# Mutating an antibody Fv against a bacterial CULT domain-containing protein

The target was a bacterial CULT domain-containing protein, with this sequence: MSSTITTTRTARVDRTPLLLREPRSSGGAGLPDTAPGDETEVKDAAPLVCRRCRTVITGRDQAIVVNDAHLHAFFNPAGVVYEIRCFRQAPGCFIHGRPTTEFTWFNGYSWQFCLCSTCMTHLGWFFSAADFSFYGLIGNRLDAG

Starting Fv, numbered sequentially along each of its chains, VH and VL: VH: DVQLQESGPSLVKPSQTLSLTCSVTGDSITNQAWSWIRKFPGNRLEYMGYVTLNGRAFYNPSLKSRISITRDTSKNQYYLDLNSVTTEDTATYYCANFSQEYWGQGTLVTVSA VL: DIVLTQSPATLSVTPGNSVSLSCRASQSLIMFLHWYQQKSHESPRLLIKYAFQRASGIPSRFRGRGRGTRFRLSINSVETEDFGMYFCQQTYDFPFTFGGGTKLEIK

Modelled complex:
Amino acid sequence: MSSTITTTRTARVDRTPLLLREPRSSGGAGLPDTAPGDETEVKDAAPLVCRRCRTVITGRDQAIVVNDAHLHAFFNPAGVVYEIRCFRQAPGCFIHGRPTTEFTWFNGYSWQFCLCSTCMTHLGWFFSAADFSFYGLIGNRLDAG
Amino acid sequence: DVQLQESGPSLVKPSQTLSLTCSVTGDSITNQAWSWIRKFPGNRLEYMGYVTLNGRAFYNPSLKSRISITRDTSKNQYYLDLNSVTTEDTATYYCANFSQEYWGQGTLVTVSA
Amino acid sequence: DIVLTQSPATLSVTPGNSVSLSCRASQSLIMFLHWYQQKSHESPRLLIKYAFQRASGIPSRFRGRGRGTRFRLSINSVETEDFGMYFCQQTYDFPFTFGGGTKLEIK
Repeated sequence: MSSTITTTRTARVDRTPLLLREPRSSGGAGLPDTAPGDETEVKDAAPLVCRRCRTVITGRDQAIVVNDAHLHAFFNPAGVVYEIRCFRQAPGCFIHGRPTTEFTWFNGYSWQFCLCSTCMTHLGWFFSAADFSFYGLIGNRLDAG
Repeated sequence: DVQLQESGPSLVKPSQTLSLTCSVTGDSITNQAWSWIRKFPGNRLEYMGYVTLNGRAFYNPSLKSRISITRDTSKNQYYLDLNSVTTEDTATYYCANFSQEYWGQGTLVTVSA
Repeated sequence: DIVLTQSPATLSVTPGNSVSLSCRASQSLIMFLHWYQQKSHESPRLLIKYAFQRASGIPSRFRGRGRGTRFRLSINSVETEDFGMYFCQQTYDFPFTFGGGTKLEIK
């Protein structure tokens, strides 16, 4: 159960390349593209799986809104665009590396890499702060289960 | 049709290394992750660890310094080594794929002087 | 480690009757809870994955339900082939722990 808010708040300066507003959902086959108020309360824990190996990563009911949107587009320092979706919990992920704020896309959050727990494909990032954490997962690396 | 078969000794002396082989047929072991699970007398199951598609292994912390899971892709086999065994390691050992839909038949290993 | 508590430890049932087996988790698992059957001298058999999804070839009389910390396996109209041990397992957090089991036996 989750909702997506289309409003994006201005973030503090980070070193990540310019954020795309309202990014195109190009690679998240089978993932819902929802906004707040468009989604009725749904008790659906349908799995989302790693596109490469089909390991269950999370459930659709784990989708959340962070910084007024579920779906975000970001550039990394090398100029690669990632379209990410936000989730509360993703038990199929393995969190790798020490937390760092360097080039964080979410002001106030440290990040670590998230890999598929079975095939080690890079699926996104685990973002953490003192009182909240979430998973930012690359939409085109997940499929409906 | 994936099939798994455990092989190895049925009796191991305390302080020795328990070594088991899982032979996989019907698929390449590089296409999945693979697990070792054991069942103690008294019906207690313990997940020991697994090896990923790229060969990295993850181990139950209770066994961390004693366990090794490896594979040989040319033989389509993966292995369990458990060091410094005691009688508390007496169990039936199973190999299984990561989703645990396919299991070997299990092999009883007794640790006894 | 996440603790799974199964109850009852033993359940006696006459074939044709229905039963429900309980698995309680020490923390929320979302849907990352699975059920296995193990008959004497056999390997475990996956019945239900992710709380409610029947594994391939599992009869519809087996149904899983639950959310969070409380999960149940229902068997409608128990058949003689259903007697044996039943285990729950979580895959929410490594190491993937099992419950202590419920023995289903003929009354």

Every structure and binding outcome below was computed, each verdict resting on a predicted interface rather than on a measurement.

1. With VH L53I and VH F98L, the predicted hold of the binder on the target loosened greatly. In the reference, here the starting design, VH L53 lay against target T118 and C119 and made a backbone-to-backbone hydrogen bond with T118, while VH F98 also touched T118. The mutant could not be placed reliably. Isoleucine branches close to the backbone and leucine lacks a flat ring, so either mutation may have spoiled the fit around target T118. Neither was kept.

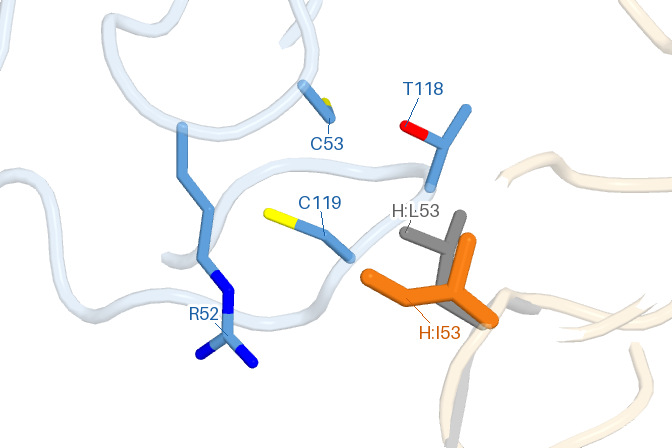
VH L53I near target C53, T118 and C119, with the old side chain in gray, the new one in orange and target residues in blue. Dashes in these pictures mark polar contacts in a single prediction; some don't hold up in repeat predictions, and the text doesn't count them.

2. Swapping in VH Y50V and VH F58P left a much weaker predicted binder. VH Y50 had hydrogen-bonded to the backbone of target S117, and VH F58 had rested on target F94 and M120. Valine has no side-chain group for such a bond, while proline removes the aromatic ring and constrains the backbone. Either could explain why no dependable complex emerged, and the reference stood.

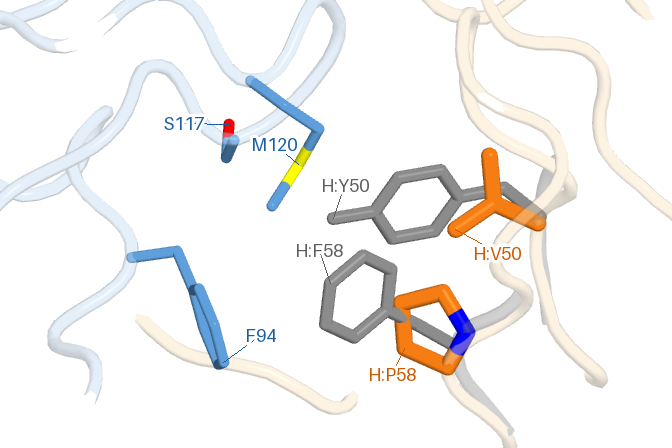
VH Y50V and VH F58P with target F94, S117 and M120.

3. Consider VL F32P with VL Y50L, a pair predicted to worsen binding sharply. Both original rings had met target V56, and VL F32 had also reached target P91. The mutant's position on the target was uncertain. Stripping two aromatic side chains from one nonpolar patch plausibly left it poorly covered, although their separate contributions were unresolved. Both mutations were discarded.

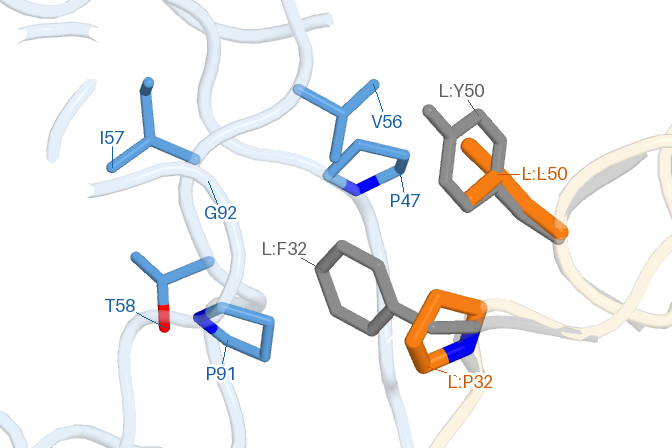
VL F32P and VL Y50L with target P47, V56, T58 and P91.

4. With VL F32L and VL Y92I, the modelled hold became far looser, and the reference was retained. VL F32 had contacted target V56 and P91, while VL Y92 had leaned on P91 and hydrogen-bonded to target Q89. No trustworthy arrangement was found for the mutant. Both replacements were hydrophobic, which suggested that hydrophobicity alone was insufficient. Aromatic faces stack well against proline, and target P91 had lost two such neighbors at once.

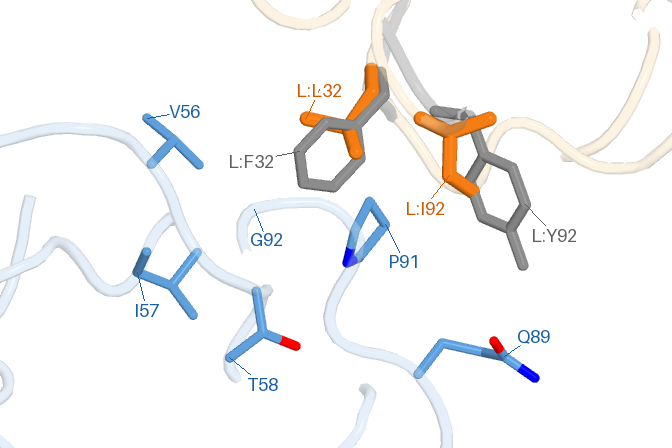
VL F32L and VL Y92I with target V56, Q89 and P91.

5. Swapping in VH R56W gave a much stronger predicted binder. The arginine had touched only target F94, whereas the tryptophan kept that contact and extended to target H96 and M120. A broad, rigid indole probably suited this cluster of rings and methionine better than a flexible, charged side chain did. Because the mutation was made alone, the gain could be assigned to it. This mutant became the reference.

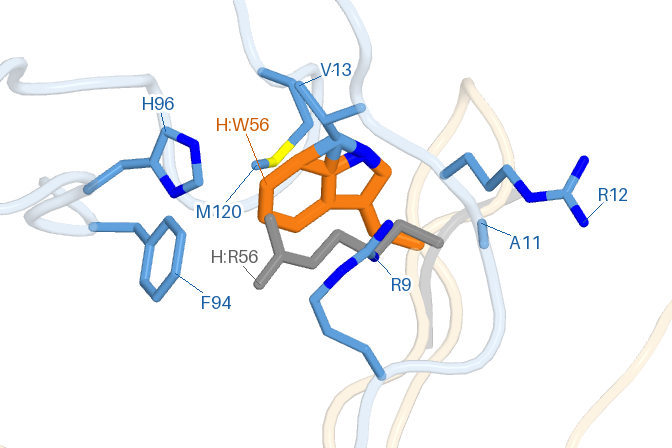
VH R56W with target F94, H96 and M120.

6. Consider VH F58Q, which was predicted to worsen binding severely. The phenylalanine had sat against target F94 and M120, and with glutamine there the complex could no longer be modelled with confidence. A polar amide is a poor substitute for a ring on such a nonpolar surface. This single mutation showed that VH position 58 mattered in its own right, in keeping with mutant 2, and the phenylalanine stayed.

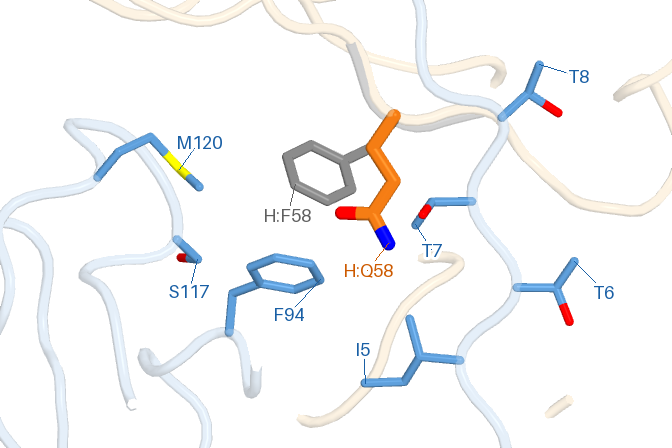
VH F58Q with target F94, S117 and M120.

7. With VL M31L and VL T91S, the computed hold slackened considerably. VL M31 had pressed against target P47, but the leucine only grazed target A45 and P47, and the binder changed position. VL position 91 made no consistent target contact with either residue. The shorter, branched leucine may have lacked methionine's reach, though an indirect effect of the serine could not be excluded. Neither mutation was carried forward.

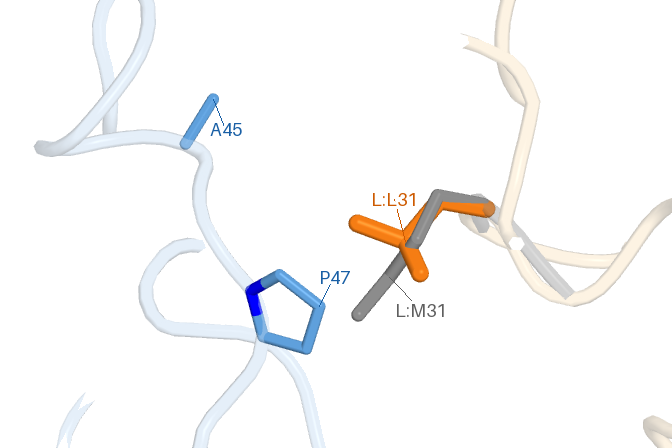
VL M31L with target A45 and P47.

8. Swapping in VH L53M and VL Y92F produced a stronger predicted binder, which became the reference. VH M53 preserved the backbone hydrogen bond to target T118 and the contacts with T118 and C119. VL F92 gave up the hydrogen bond to target Q89 but lay against both Q89 and P91, so that bond was evidently dispensable in this setting. The binder also settled somewhat differently. Flexible methionine may have fitted more easily than the isoleucine of mutant 1, but neither mutation could be credited separately.

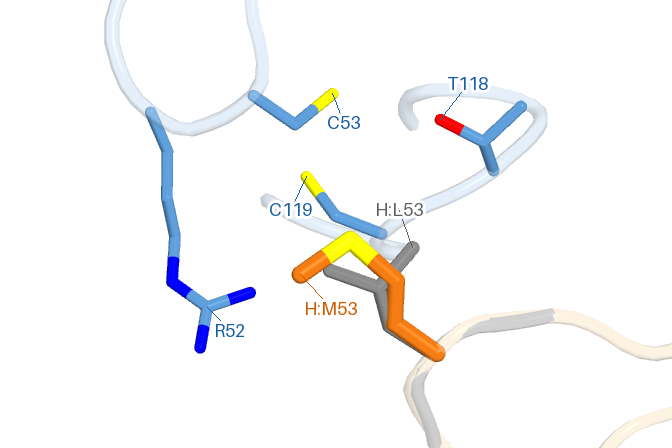
VH L53M with target C53, T118 and C119.

9. Consider VH T52L with VL F92W, which together worsened predicted binding greatly. VH T52 had fitted against target T118 and M120, and VL F92 against target Q89 and P91. Both replacements added bulk where contact already existed, so crowding at either site might explain the lack of a reliable model of the complex. The reference was unchanged.

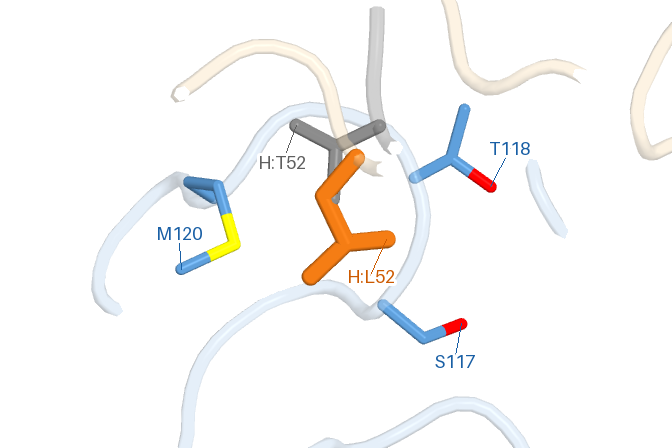
VH T52L with target S117, T118 and M120.

10. With VH Y50H and VL F32L, the predicted hold weakened drastically, and no well-defined binding position remained. Histidine can form hydrogen bonds, but it is shorter than tyrosine and may not have reached the backbone of target S117. The leucine again removed the ring that met target V56 and P91. As in mutant 4, it came with a second mutation, so its own cost stayed uncertain. Both were dropped.

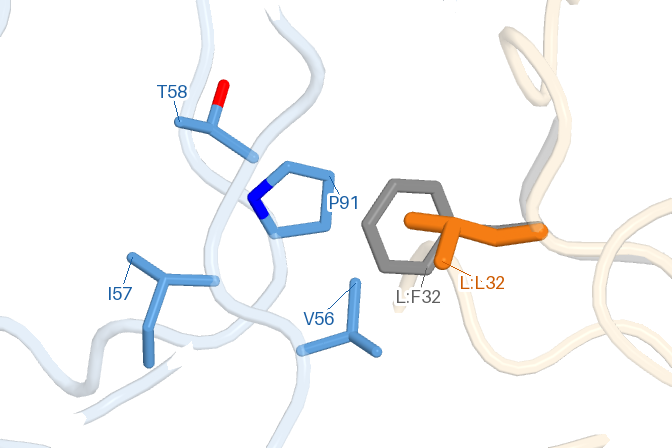
VL F32L with target V56, T58 and P91.

11. Swapping in VL I30V and VL Y50W made the binder much weaker in prediction, and the reference was kept. VL I30 had spanned target Q62, Q89 and P91, while VL Y50 had covered target V56. The mutant had no convincing placement. Valine may have been too short for the first site, or tryptophan too large for the second.

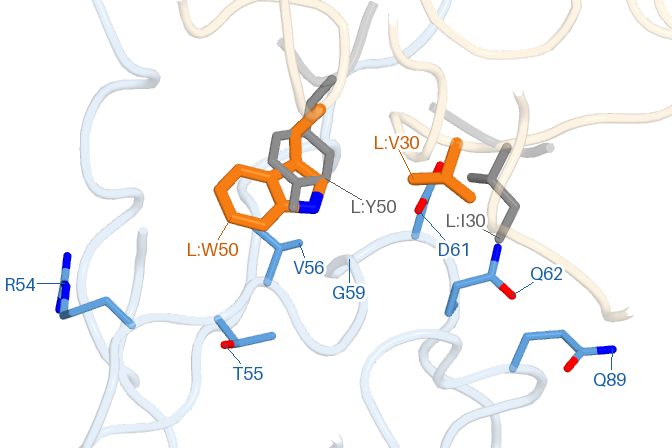
VL I30V and VL Y50W with target V56, D61, Q62 and Q89.

12. Consider VL S28T, which left predicted binding about the same. The serine had no persistent contact with the target, and the threonine merely brushed target Q89 as the binder adjusted its position. An extra methyl group at the edge of the interface probably buried too little surface to matter. The reference kept its serine.

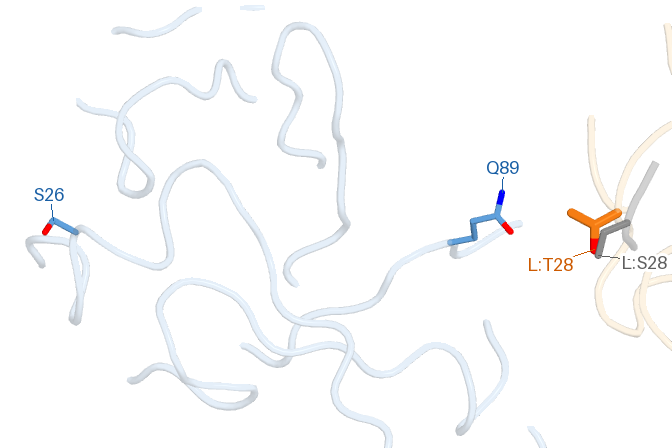
VL S28T with target S26 and Q89.

13. With VL Y50F and VL D93N, the modelled hold was essentially unchanged, although the binder sat differently. VL F50 touched target V56 as the tyrosine had, and neither residue at VL position 93 engaged the target consistently. Unless the two effects cancelled, the hydroxyl at VL position 50 and the charge at VL position 93 both mattered little. Neither mutation was adopted.

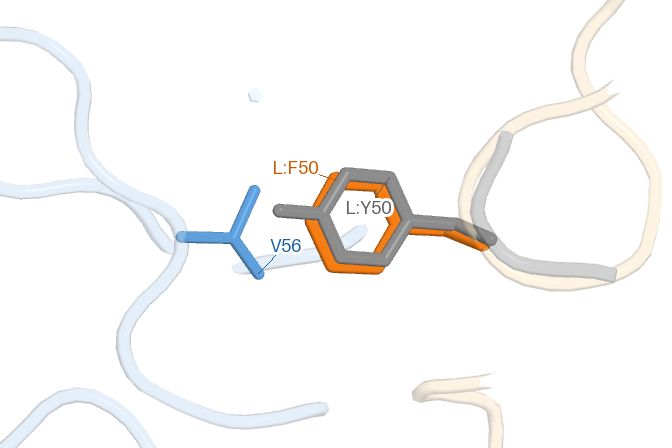
VL Y50F with target V56.

14. Swapping in VL S28G and VL F52G yielded a stronger predicted binder, and this mutant became the reference. Neither position had a lasting target contact before or after, so the contacts did not explain the gain. The binder did move on the target. Glycine permits backbone conformations that other residues disfavor and might have let the VL loops settle better, but this was conjecture, and the share of each mutation was unknown.

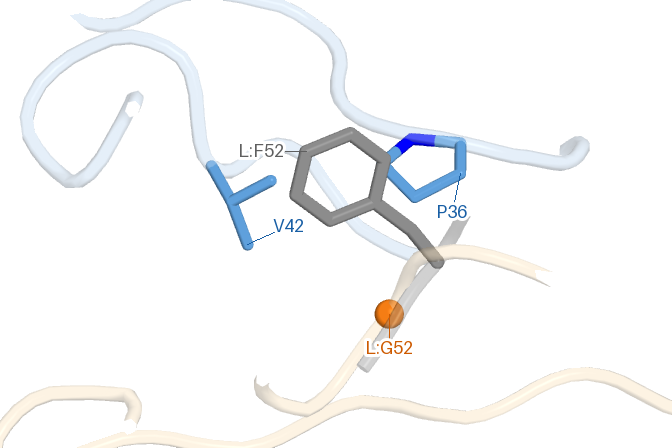
VL F52G with target P36 and V42.

15. Consider VH G55S with VL F92D, a combination expected to worsen binding markedly. VH G55 had made no regular target contact, whereas VL F92 had lain against target Q89 and P91. The mutant could not be positioned with any certainty. Aspartate put a small, charged group in place of a nonpolar ring, a plausible cause, but the serine might also have strained the loop carrying VH M53 and W56. The reference stood.

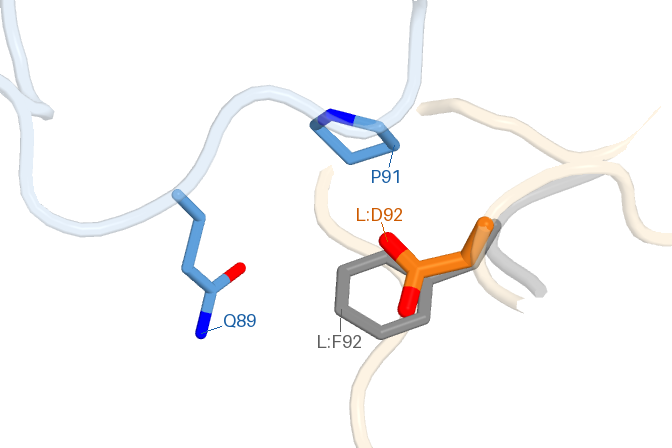
VL F92D with target Q89 and P91.

16. With VH Y50F and VL Y50R, the predicted hold loosened greatly, leaving no dependable complex. The VH mutation removed the hydroxyl available for bonding to the backbone of target S117, and the VL mutation replaced the ring beside nonpolar target V56 with a charged chain. Either change could have been responsible, and neither was kept.

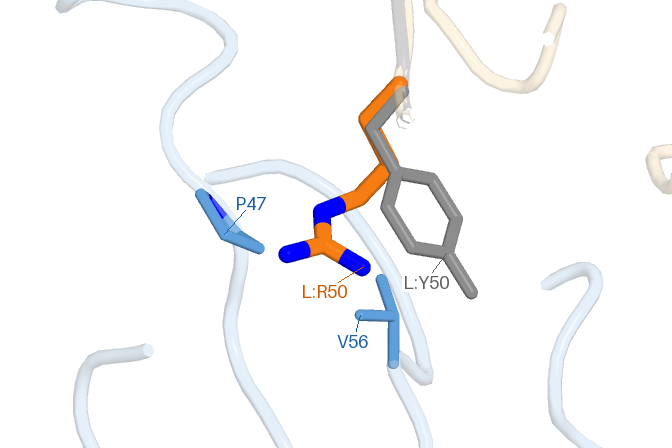
VL Y50R with target P47 and V56.

The best design overall was mutant 14, which carried VH L53M and R56W together with VL S28G, F52G and Y92F. Its interface was modelled with confidence, and it was predicted to bind far better than the starting Fv.

Final sequence: VH: DVQLQESGPSLVKPSQTLSLTCSVTGDSITNQAWSWIRKFPGNRLEYMGYVTMNGWAFYNPSLKSRISITRDTSKNQYYLDLNSVTTEDTATYYCANFSQEYWGQGTLVTVSA VL: DIVLTQSPATLSVTPGNSVSLSCRASQGLIMFLHWYQQKSHESPRLLIKYAGQRASGIPSRFRGRGRGTRFRLSINSVETEDFGMYFCQQTFDFPFTFGGGTKLEIK

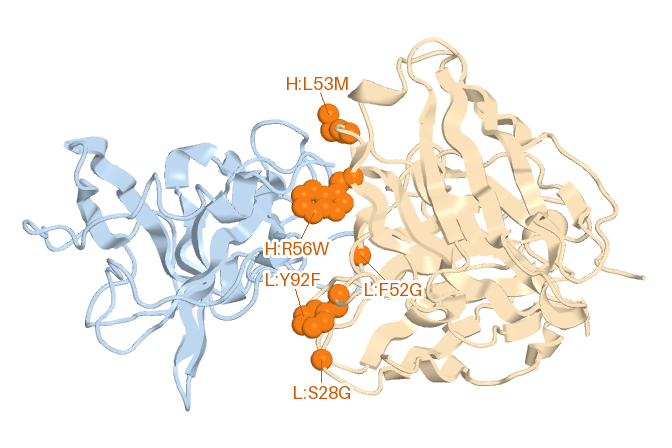
The whole final complex, with the target in pale blue, the binder in pale orange and side chains that differ from the start as orange spheres.

On the VH side, the predictions favored aromatic cover for the patch formed by target F94, H96 and M120. VH W56 and F58 had the clearest support, since each position was tested alone. Nearby, VH A33, T52, M53 and F98 surrounded target T118, and VH N54 touched target M120. Two hydrogen bonds engaged the target backbone, one from the VH M53 backbone to T118 and one from VH Y50 to S117. Tyrosine appeared preferable at VH position 50, although every replacement came with another mutation.

On the VL side, the predictions favored six-membered aromatic rings around target V56 and P91: phenylalanine at VL position 32, tyrosine or phenylalanine at 50, and phenylalanine at 92. The nonpolar VL I30 reached target Q62, Q89 and P91, and VL M31 met target P47 and G59. Glycines at VL positions 28 and 52 were favored as a pair, without steady contacts of their own. The final model also showed a salt bridge from framework residue VL R67 to target D61, which no mutation tested.

The predictions argued most directly against trading the VH F58 ring for a polar side chain. On the weaker evidence of paired mutations, they also disfavored replacing contact rings with aliphatic or charged residues, shortening VL I30 or M31, putting isoleucine at VH position 53, and adding bulk at VH position 52 or VL positions 50 and 92. Tryptophan was favored only at VH position 56, where the modelled target offered it additional surface to cover.